How does a nanobody grip a site that mixes greasy side chains, exposed backbone and an acidic residue? Nonpolar groups need close packing, while polar groups need partners to replace the water they lose.

The target is the Paenibacillus UPF0102 protein DFQ01_103282: MIRPKRSRIETGRLGEEAAAAYLATAGYRILSRNWRCKAGEMDIAAEHNGTLVIVEVRTRTLGSSSAFGMAVESIDARKAYKVRLVAEAYIQSNKLYNMPVRCDAITVTLAQDGTAADITQLQGVF

The starting nanobody is: EVQLVESGGGLVQPGGSLRLSCAASGRTSSIYKMGWFRQAPGKGRELVASINLVSGFIYYPDSVEGRFTISRDNAKRMVYLQMNSLRAEDTAVYYCAAAVEISTWESEDYWGQGTQVTVSS

Computed backbone of the complex, before any changes:
Amino acid sequence: MIRPKRSRIETGRLGEEAAAAYLATAGYRILSRNWRCKAGEMDIAAEHNGTLVIVEVRTRTLGSSSAFGMAVESIDARKAYKVRLVAEAYIQSNKLYNMPVRCDAITVTLAQDGTAADITQLQGVF
Amino acid sequence: EVQLVESGGGLVQPGGSLRLSCAASGRTSSIYKMGWFRQAPGKGRELVASINLVSGFIYYPDSVEGRFTISRDNAKRMVYLQMNSLRAEDTAVYYCAAAVEISTWESEDYWGQGTQVTVSS
């Protein structure tokens, strides 16, 4: 029996769920998910020790690449700027003024059955 | 630069056990994940265990779960694979792998030379 392949939308959803669960286990309080504004969208907003943490989640499936580690890809200045613009819009919309803010990345690698095979959090990379 | 050296492979009967070791040397402080792959003749390389050294996250595919256990000794930069209840299907060359962070969102993979595991009557 051949299991149907996941869509990009389903893969992204599973990755975001895994990232949110990981953060919750690590003591983060999830405030919002998939929040949208004119400047763009963000995957997760969370609070940890009085800091607002905005998280971009990147998900891939094990075996979709020959690499063991993270995909070879850099964060350029445009992406970092965009993430920070969305963070500012979120702060304004939710009246979270004067709160320290940090913008993180989480990479999720899913096994073929949709379970998490790896999760890596990179703090302050945006 | 990182060097990985595997040991512990060999010939074993079905139902037997082996313990593989992987020693990392060189610039090991940037290693954030280690694991074991295997490759049987005519097949692609398959991940059989990994451990994220930062998060502690451990992964096994269904084919080995419950039979294989990955563990580490951070002081020695050693990773072990305990393989129990071995089957003929586990026959393969086993490779240690390490992922090294070289910059934001970028990593480099390092591989050992491999150690043969043969499960046969």

Structures and outcomes alike are computed, with nothing measured in a lab. Numbering runs sequentially along each chain, without an antibody scheme. Every substitution is in the binder, and each variant is made from, and compared with, the running best.

## N52S, F57L and A97Q

In CDR2, N52 hydrogen-bonds to target D118, T120 and the I119 backbone, while F57 lies along target A116 to I119. A97 in CDR3 touches target F68. Is predicted binding preserved, improved or reduced following N52S, F57L and A97Q?

Reduced. No reliable pose emerges. Shorter CDR2 side chains may lose their reach, or glutamine may crowd target F68, but the effects cannot be separated.

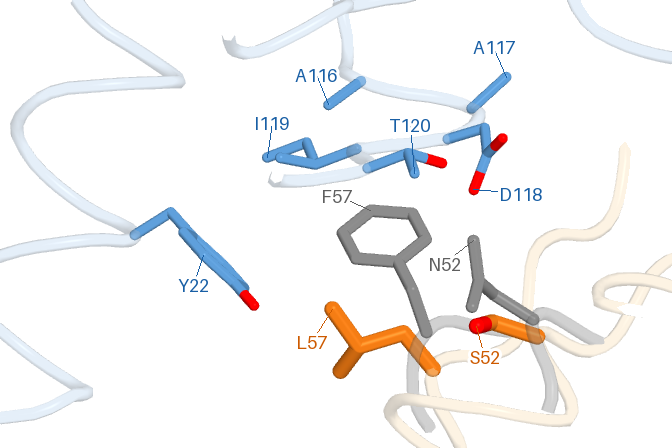
F57L and N52S are overlaid on the earlier pose near target A116 to T120, with old side chains gray, new ones orange and target residues blue. Dashes in these pictures mark polar contacts in a single prediction; the discussion ignores those that don't recur across predictions.

## A99W

A99 in CDR3 rests against target F68. What does A99W do to predicted affinity?

It lowers it, leaving no dependable model of the complex. Tryptophan probably needs more room than this spot offers.

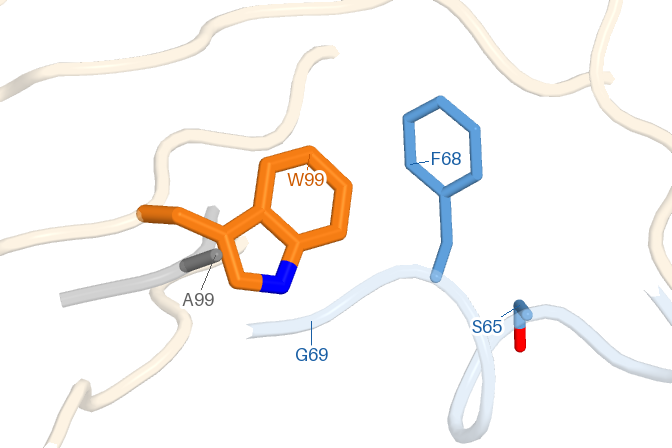
A99W is shown with target S65, F68 and G69.

## F57L and Y59H

F57 covers target A116 to I119, and its CDR2 neighbor Y59 touches target L62, A111 and A117. What happens to predicted binding in the F57L, Y59H variant?

It likely goes down, and the binder's placement becomes uncertain. Both replacements offer less nonpolar surface, which may matter over this largely hydrophobic patch.

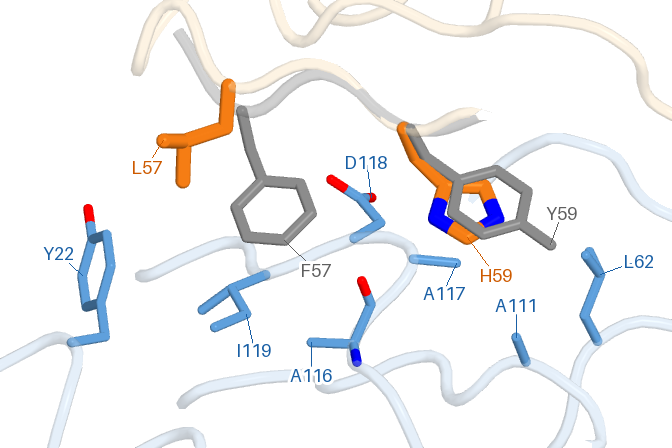
F57L and Y59H are overlaid on the earlier pose near target L62, A111 and A116 to I119.

## G35R

G35 in CDR1 only grazes target F68. Is G35R expected to increase affinity?

No, a decrease is expected, with no convincing pose. A long, charged side chain plausibly fits badly beside the target's aromatic ring.

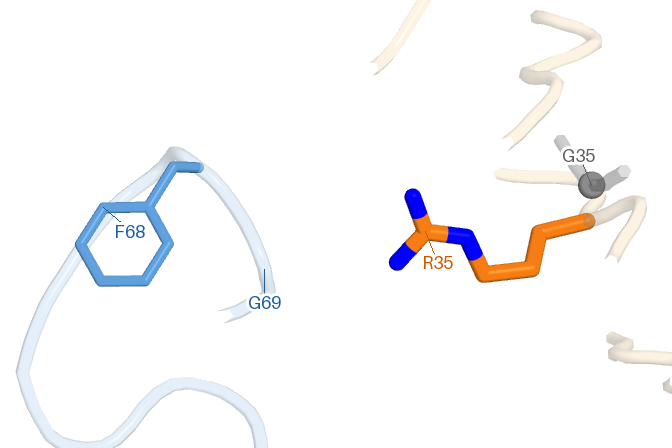
G35R is shown with target F68 and G69.

## Y32N

Y32 in CDR1 leans on target M70 and hydrogen-bonds to its backbone. Does Y32N make a better or a worse predicted binder?

A worse one, with no settled pose. Asparagine can form hydrogen bonds but may be too short to make this one.

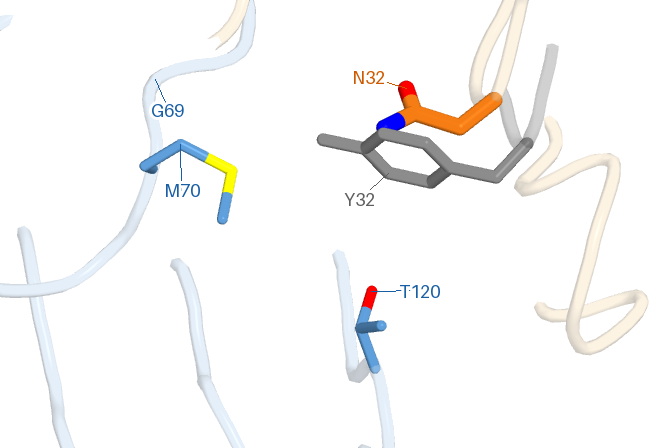
Y32N is shown with target G69, M70 and T120.

## N52H and S107L

N52 bonds to target D118, I119 and T120, and S107 in CDR3 bonds to the target M70 backbone. Is predicted binding preserved, improved or reduced following N52H and S107L?

Reduced, and the modelled arrangement is unreliable. Histidine may not match the amide's geometry, and leucine lacks serine's hydroxyl. Either could be responsible.

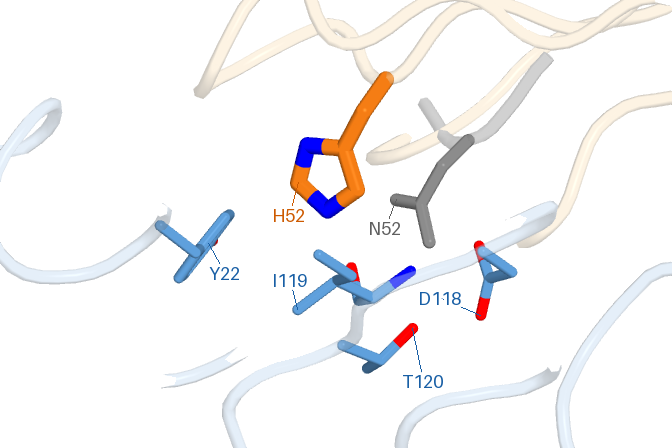
N52H is shown with target Y22 and D118 to T120.

## S55N and T104P

S55 in CDR2 touches target Y22 and hydrogen-bonds to the target I119 backbone. T104 in CDR3 contacts target I75 and V125. What do S55N and T104P do to predicted affinity?

They raise it, and both are carried forward. N55 keeps serine's contacts and adds a hydrogen bond to target Y22, while P104 retains only target V125. The added bond or a stiffer CDR3 could explain the gain.

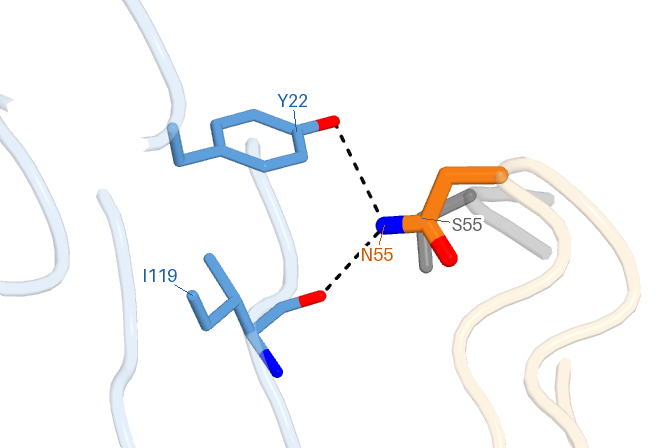
S55N is shown with target Y22 and I119.

## K33R

K33 in CDR1 packs against target F68 and D118, bonding to the former's backbone and forming a salt bridge with the latter. What happens to predicted binding in the K33R variant?

It likely goes up, and R33 joins the running best. Arginine preserves those contacts and adds a hydrogen bond to the target A117 backbone. Its broad guanidinium group probably reaches more partners, outweighing the nearby positive charge of target R60.

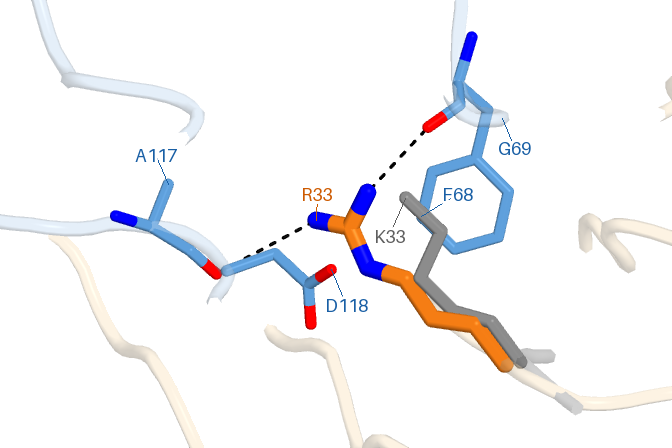
K33R is shown with target F68, G69, A117 and D118.

## E106K and S107V

In CDR3, E106 has no lasting target contact, while S107 bonds to the target M70 backbone. Are E106K and S107V expected to increase affinity?

No, a decrease is expected. K106 finds no steady partner, V107 trades the hydrogen bond for contact with target G69, and binder Y32 stops packing against target M70. The new contact may be too little compensation here.

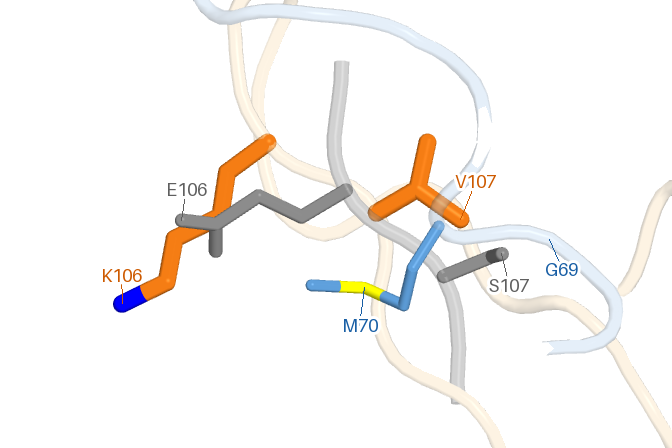
S107V and E106K are shown with target G69 and M70.

## A98W and D109H

In CDR3, A98 brushes target F68, while D109 packs against it and hydrogen-bonds to the backbone of target F68 and G69. Do A98W and D109H make a better or a worse predicted binder?

A far worse one. W98 gains no real contact, and H109 keeps the packing but loses the hydrogen bonds. That loss is a plausible cause, though tryptophan's bulk may contribute.

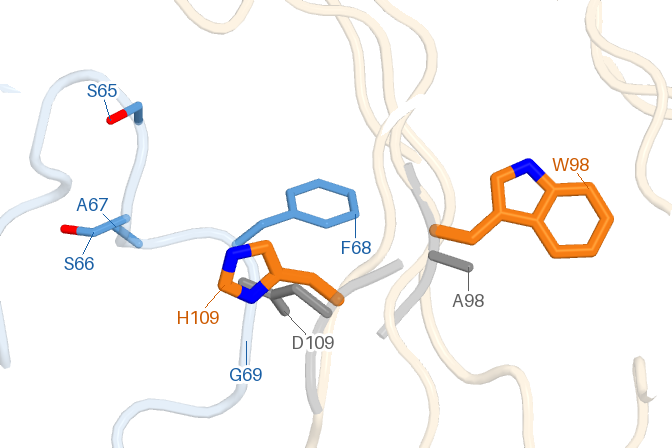
D109H and A98W are shown with target S65 to G69.

## E101R, E106K and S107V

E101 in CDR3, like E106, has no stable target contact, and S107 still bonds to the target M70 backbone. Is predicted binding preserved, improved or reduced following E101R, E106K and S107V?

Greatly improved, and all three are kept. R101 hydrogen-bonds to the target M70 backbone and lies against target L122. V107 now packs along target G69, M70 and A71, while K106 merely skims A71. Binder P104 gains a backbone-to-backbone hydrogen bond with target V72, although binder Y32 loses its packing on target M70.

The other two substitutions lowered predicted binding without E101R, so arginine makes the difference in this background. It may anchor CDR3 where valine fits better.

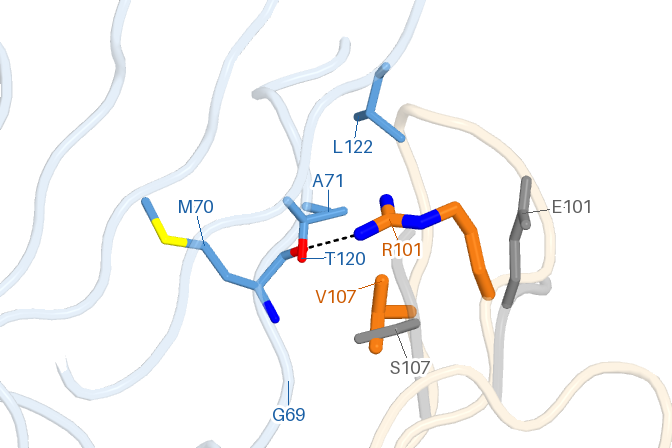
S107V and E101R are shown with target G69 to A71, T120 and L122.

## R101S, W105R and D109Y

R101 engages target M70 and L122, W105 in CDR3 covers target S74 and V125, and D109 bonds to the backbone of target F68 and G69. What do R101S, W105R and D109Y do to predicted affinity?

They lower it sharply, and no credible pose remains. Three contacting side chains change character together, so none can be singled out.

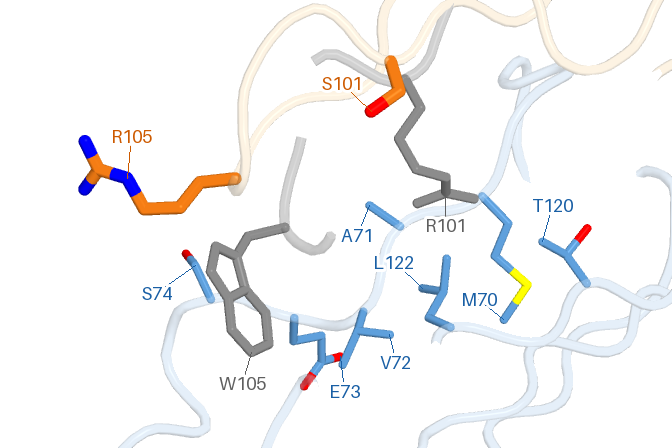
W105R and R101S are overlaid on the earlier pose near target M70 to S74, T120 and L122.

## Y59M

Y59 now sits against target A111 and A117. What happens to predicted binding in the Y59M variant?

It likely goes far down. M59 touches only target A117. A broad, rigid ring probably spans the two alanines better than a flexible chain does.

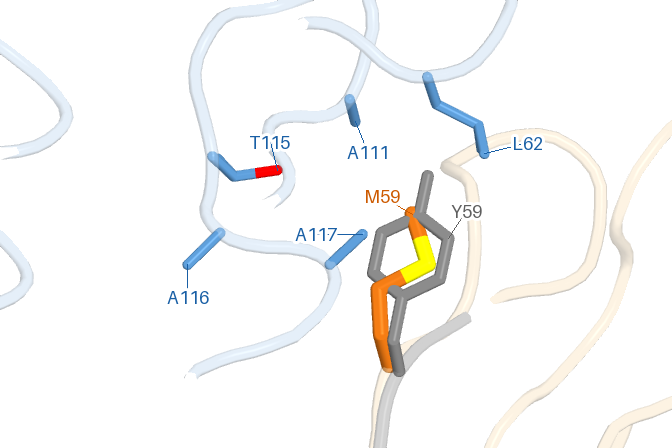
Y59M is shown with target L62, A111 and T115 to A117.

## V107A

V107 lies along target G69, M70 and A71. Is V107A expected to increase affinity?

No, a decrease is expected. Alanine reaches only target G69, and the backbone bond with target V72 shifts from binder P104 to W105. Valine's branches seem to fill useful space in this version of CDR3.

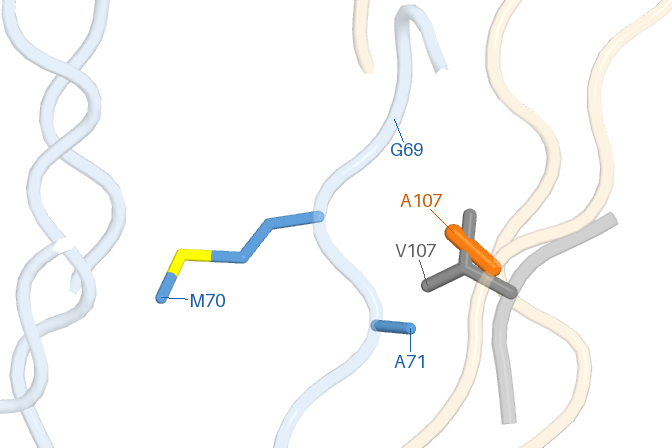
V107A is shown with target G69, M70 and A71.

## A97S and D109M

A97 and D109 both touch target F68, and D109 also bonds to the backbone of target F68 and G69. Do A97S and D109M make a better or a worse predicted binder?

A much worse one, without a trustworthy pose. Methionine cannot replace the carboxylate's hydrogen bonds, and serine adds polarity beside an aromatic ring. Both may contribute.

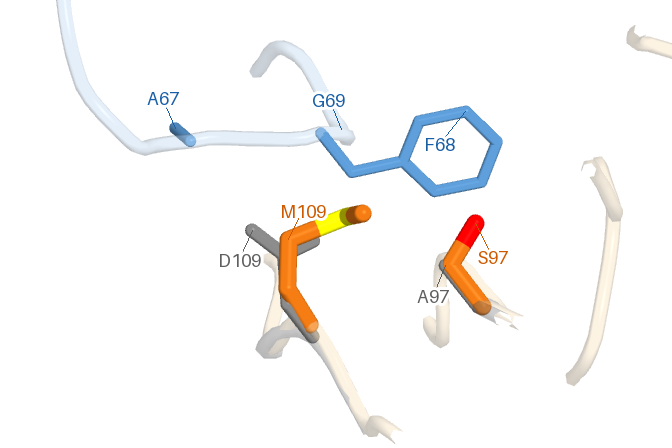
D109M and A97S are overlaid on the earlier pose near target A67, F68 and G69.

## R33V

R33 forms a salt bridge with target D118 and bonds to the target backbone at F68, also lying near target R60. Is predicted binding preserved, improved or reduced following R33V?

Greatly reduced, with the pose left in doubt. Valine lacks the length, charge and hydrogen-bond donors that apparently let arginine link the target's loop and strand.

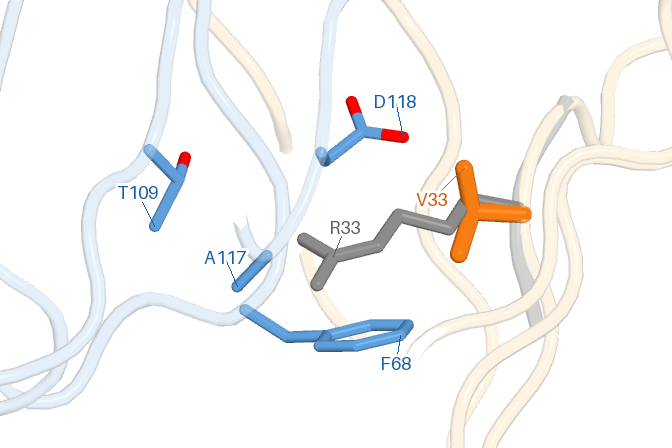
R33V is overlaid on the earlier pose near target F68, T109, A117 and D118.

## N52Q

N52 still bonds to target D118, T120 and the I119 backbone. What does N52Q do to predicted affinity?

It lowers it. Q52 keeps only the bond to target T120. The amide is unchanged, so the extra methylene probably moves it out of register.

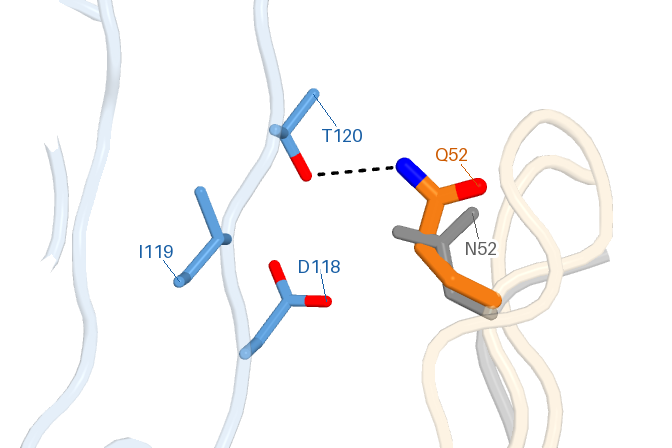
N52Q is shown with target D118, I119 and T120.

## N52D and Y59T

N52 bonds along target D118 to T120, and Y59 spans target A111 and A117. What happens to predicted binding in the N52D, Y59T variant?

It likely falls steeply, and no well-defined complex is predicted. Aspartate may be repelled by target D118, while threonine gives up the ring. Their shares of the loss are unknown.

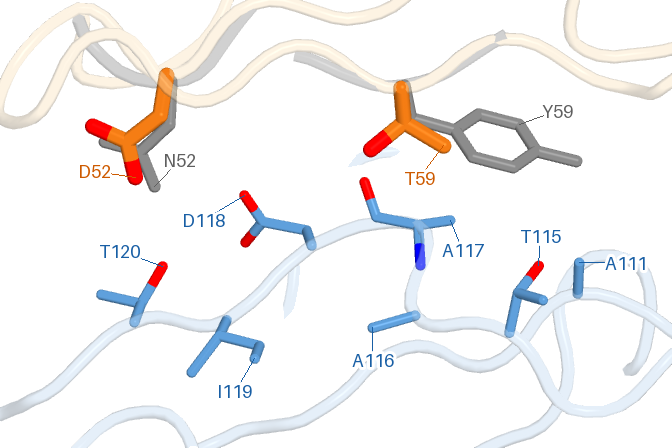
Y59T and N52D are overlaid on the earlier pose near target A111 and T115 to T120.

## What the target wants

The overall best design carries K33R, S55N, E101R, T104P, E106K and S107V. Its interface is confidently modelled, and it is predicted to bind far better than the start.

Its sequence is: EVQLVESGGGLVQPGGSLRLSCAASGRTSSIYRMGWFRQAPGKGRELVASINLVNGFIYYPDSVEGRFTISRDNAKRMVYLQMNSLRAEDTAVYYCAAAVRISPWKVEDYWGQGTQVTVSS

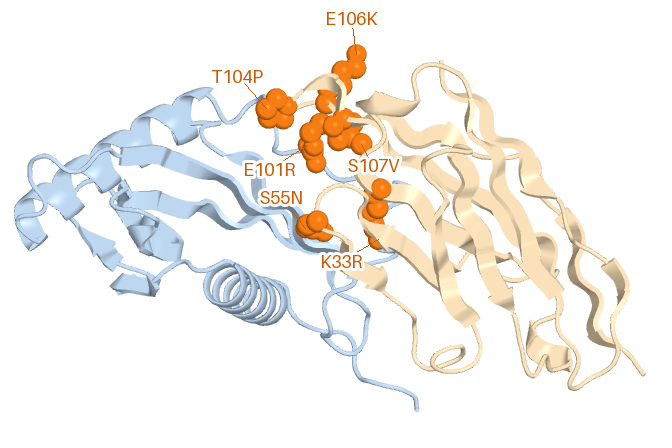
The final complex shows the target in pale blue, the binder in pale orange and the changed side chains as orange spheres.

The predictions favor a snug enclosure for target F68, lined by the binder's aromatic F37 and W111 and small S50, A97 and A99. Along the target loop, they favor backbone hydrogen bonds from binder Y32, R101 and D109, with valine at 107 when R101 is present.

Against the target strand, they favor arginine at binder position 33 to pair with target D118, asparagine at 52, and aromatic rings at 57 and 59. Binder N55 and P104 are supported only as a pair, and the evidence for F57 and D109 comes from combined substitutions.

The predictions argue against bulk at binder positions 35 and 99, against shortening the side chains at 32, 33 or 107, and against lengthening the amide at 52 or giving up the ring at 59.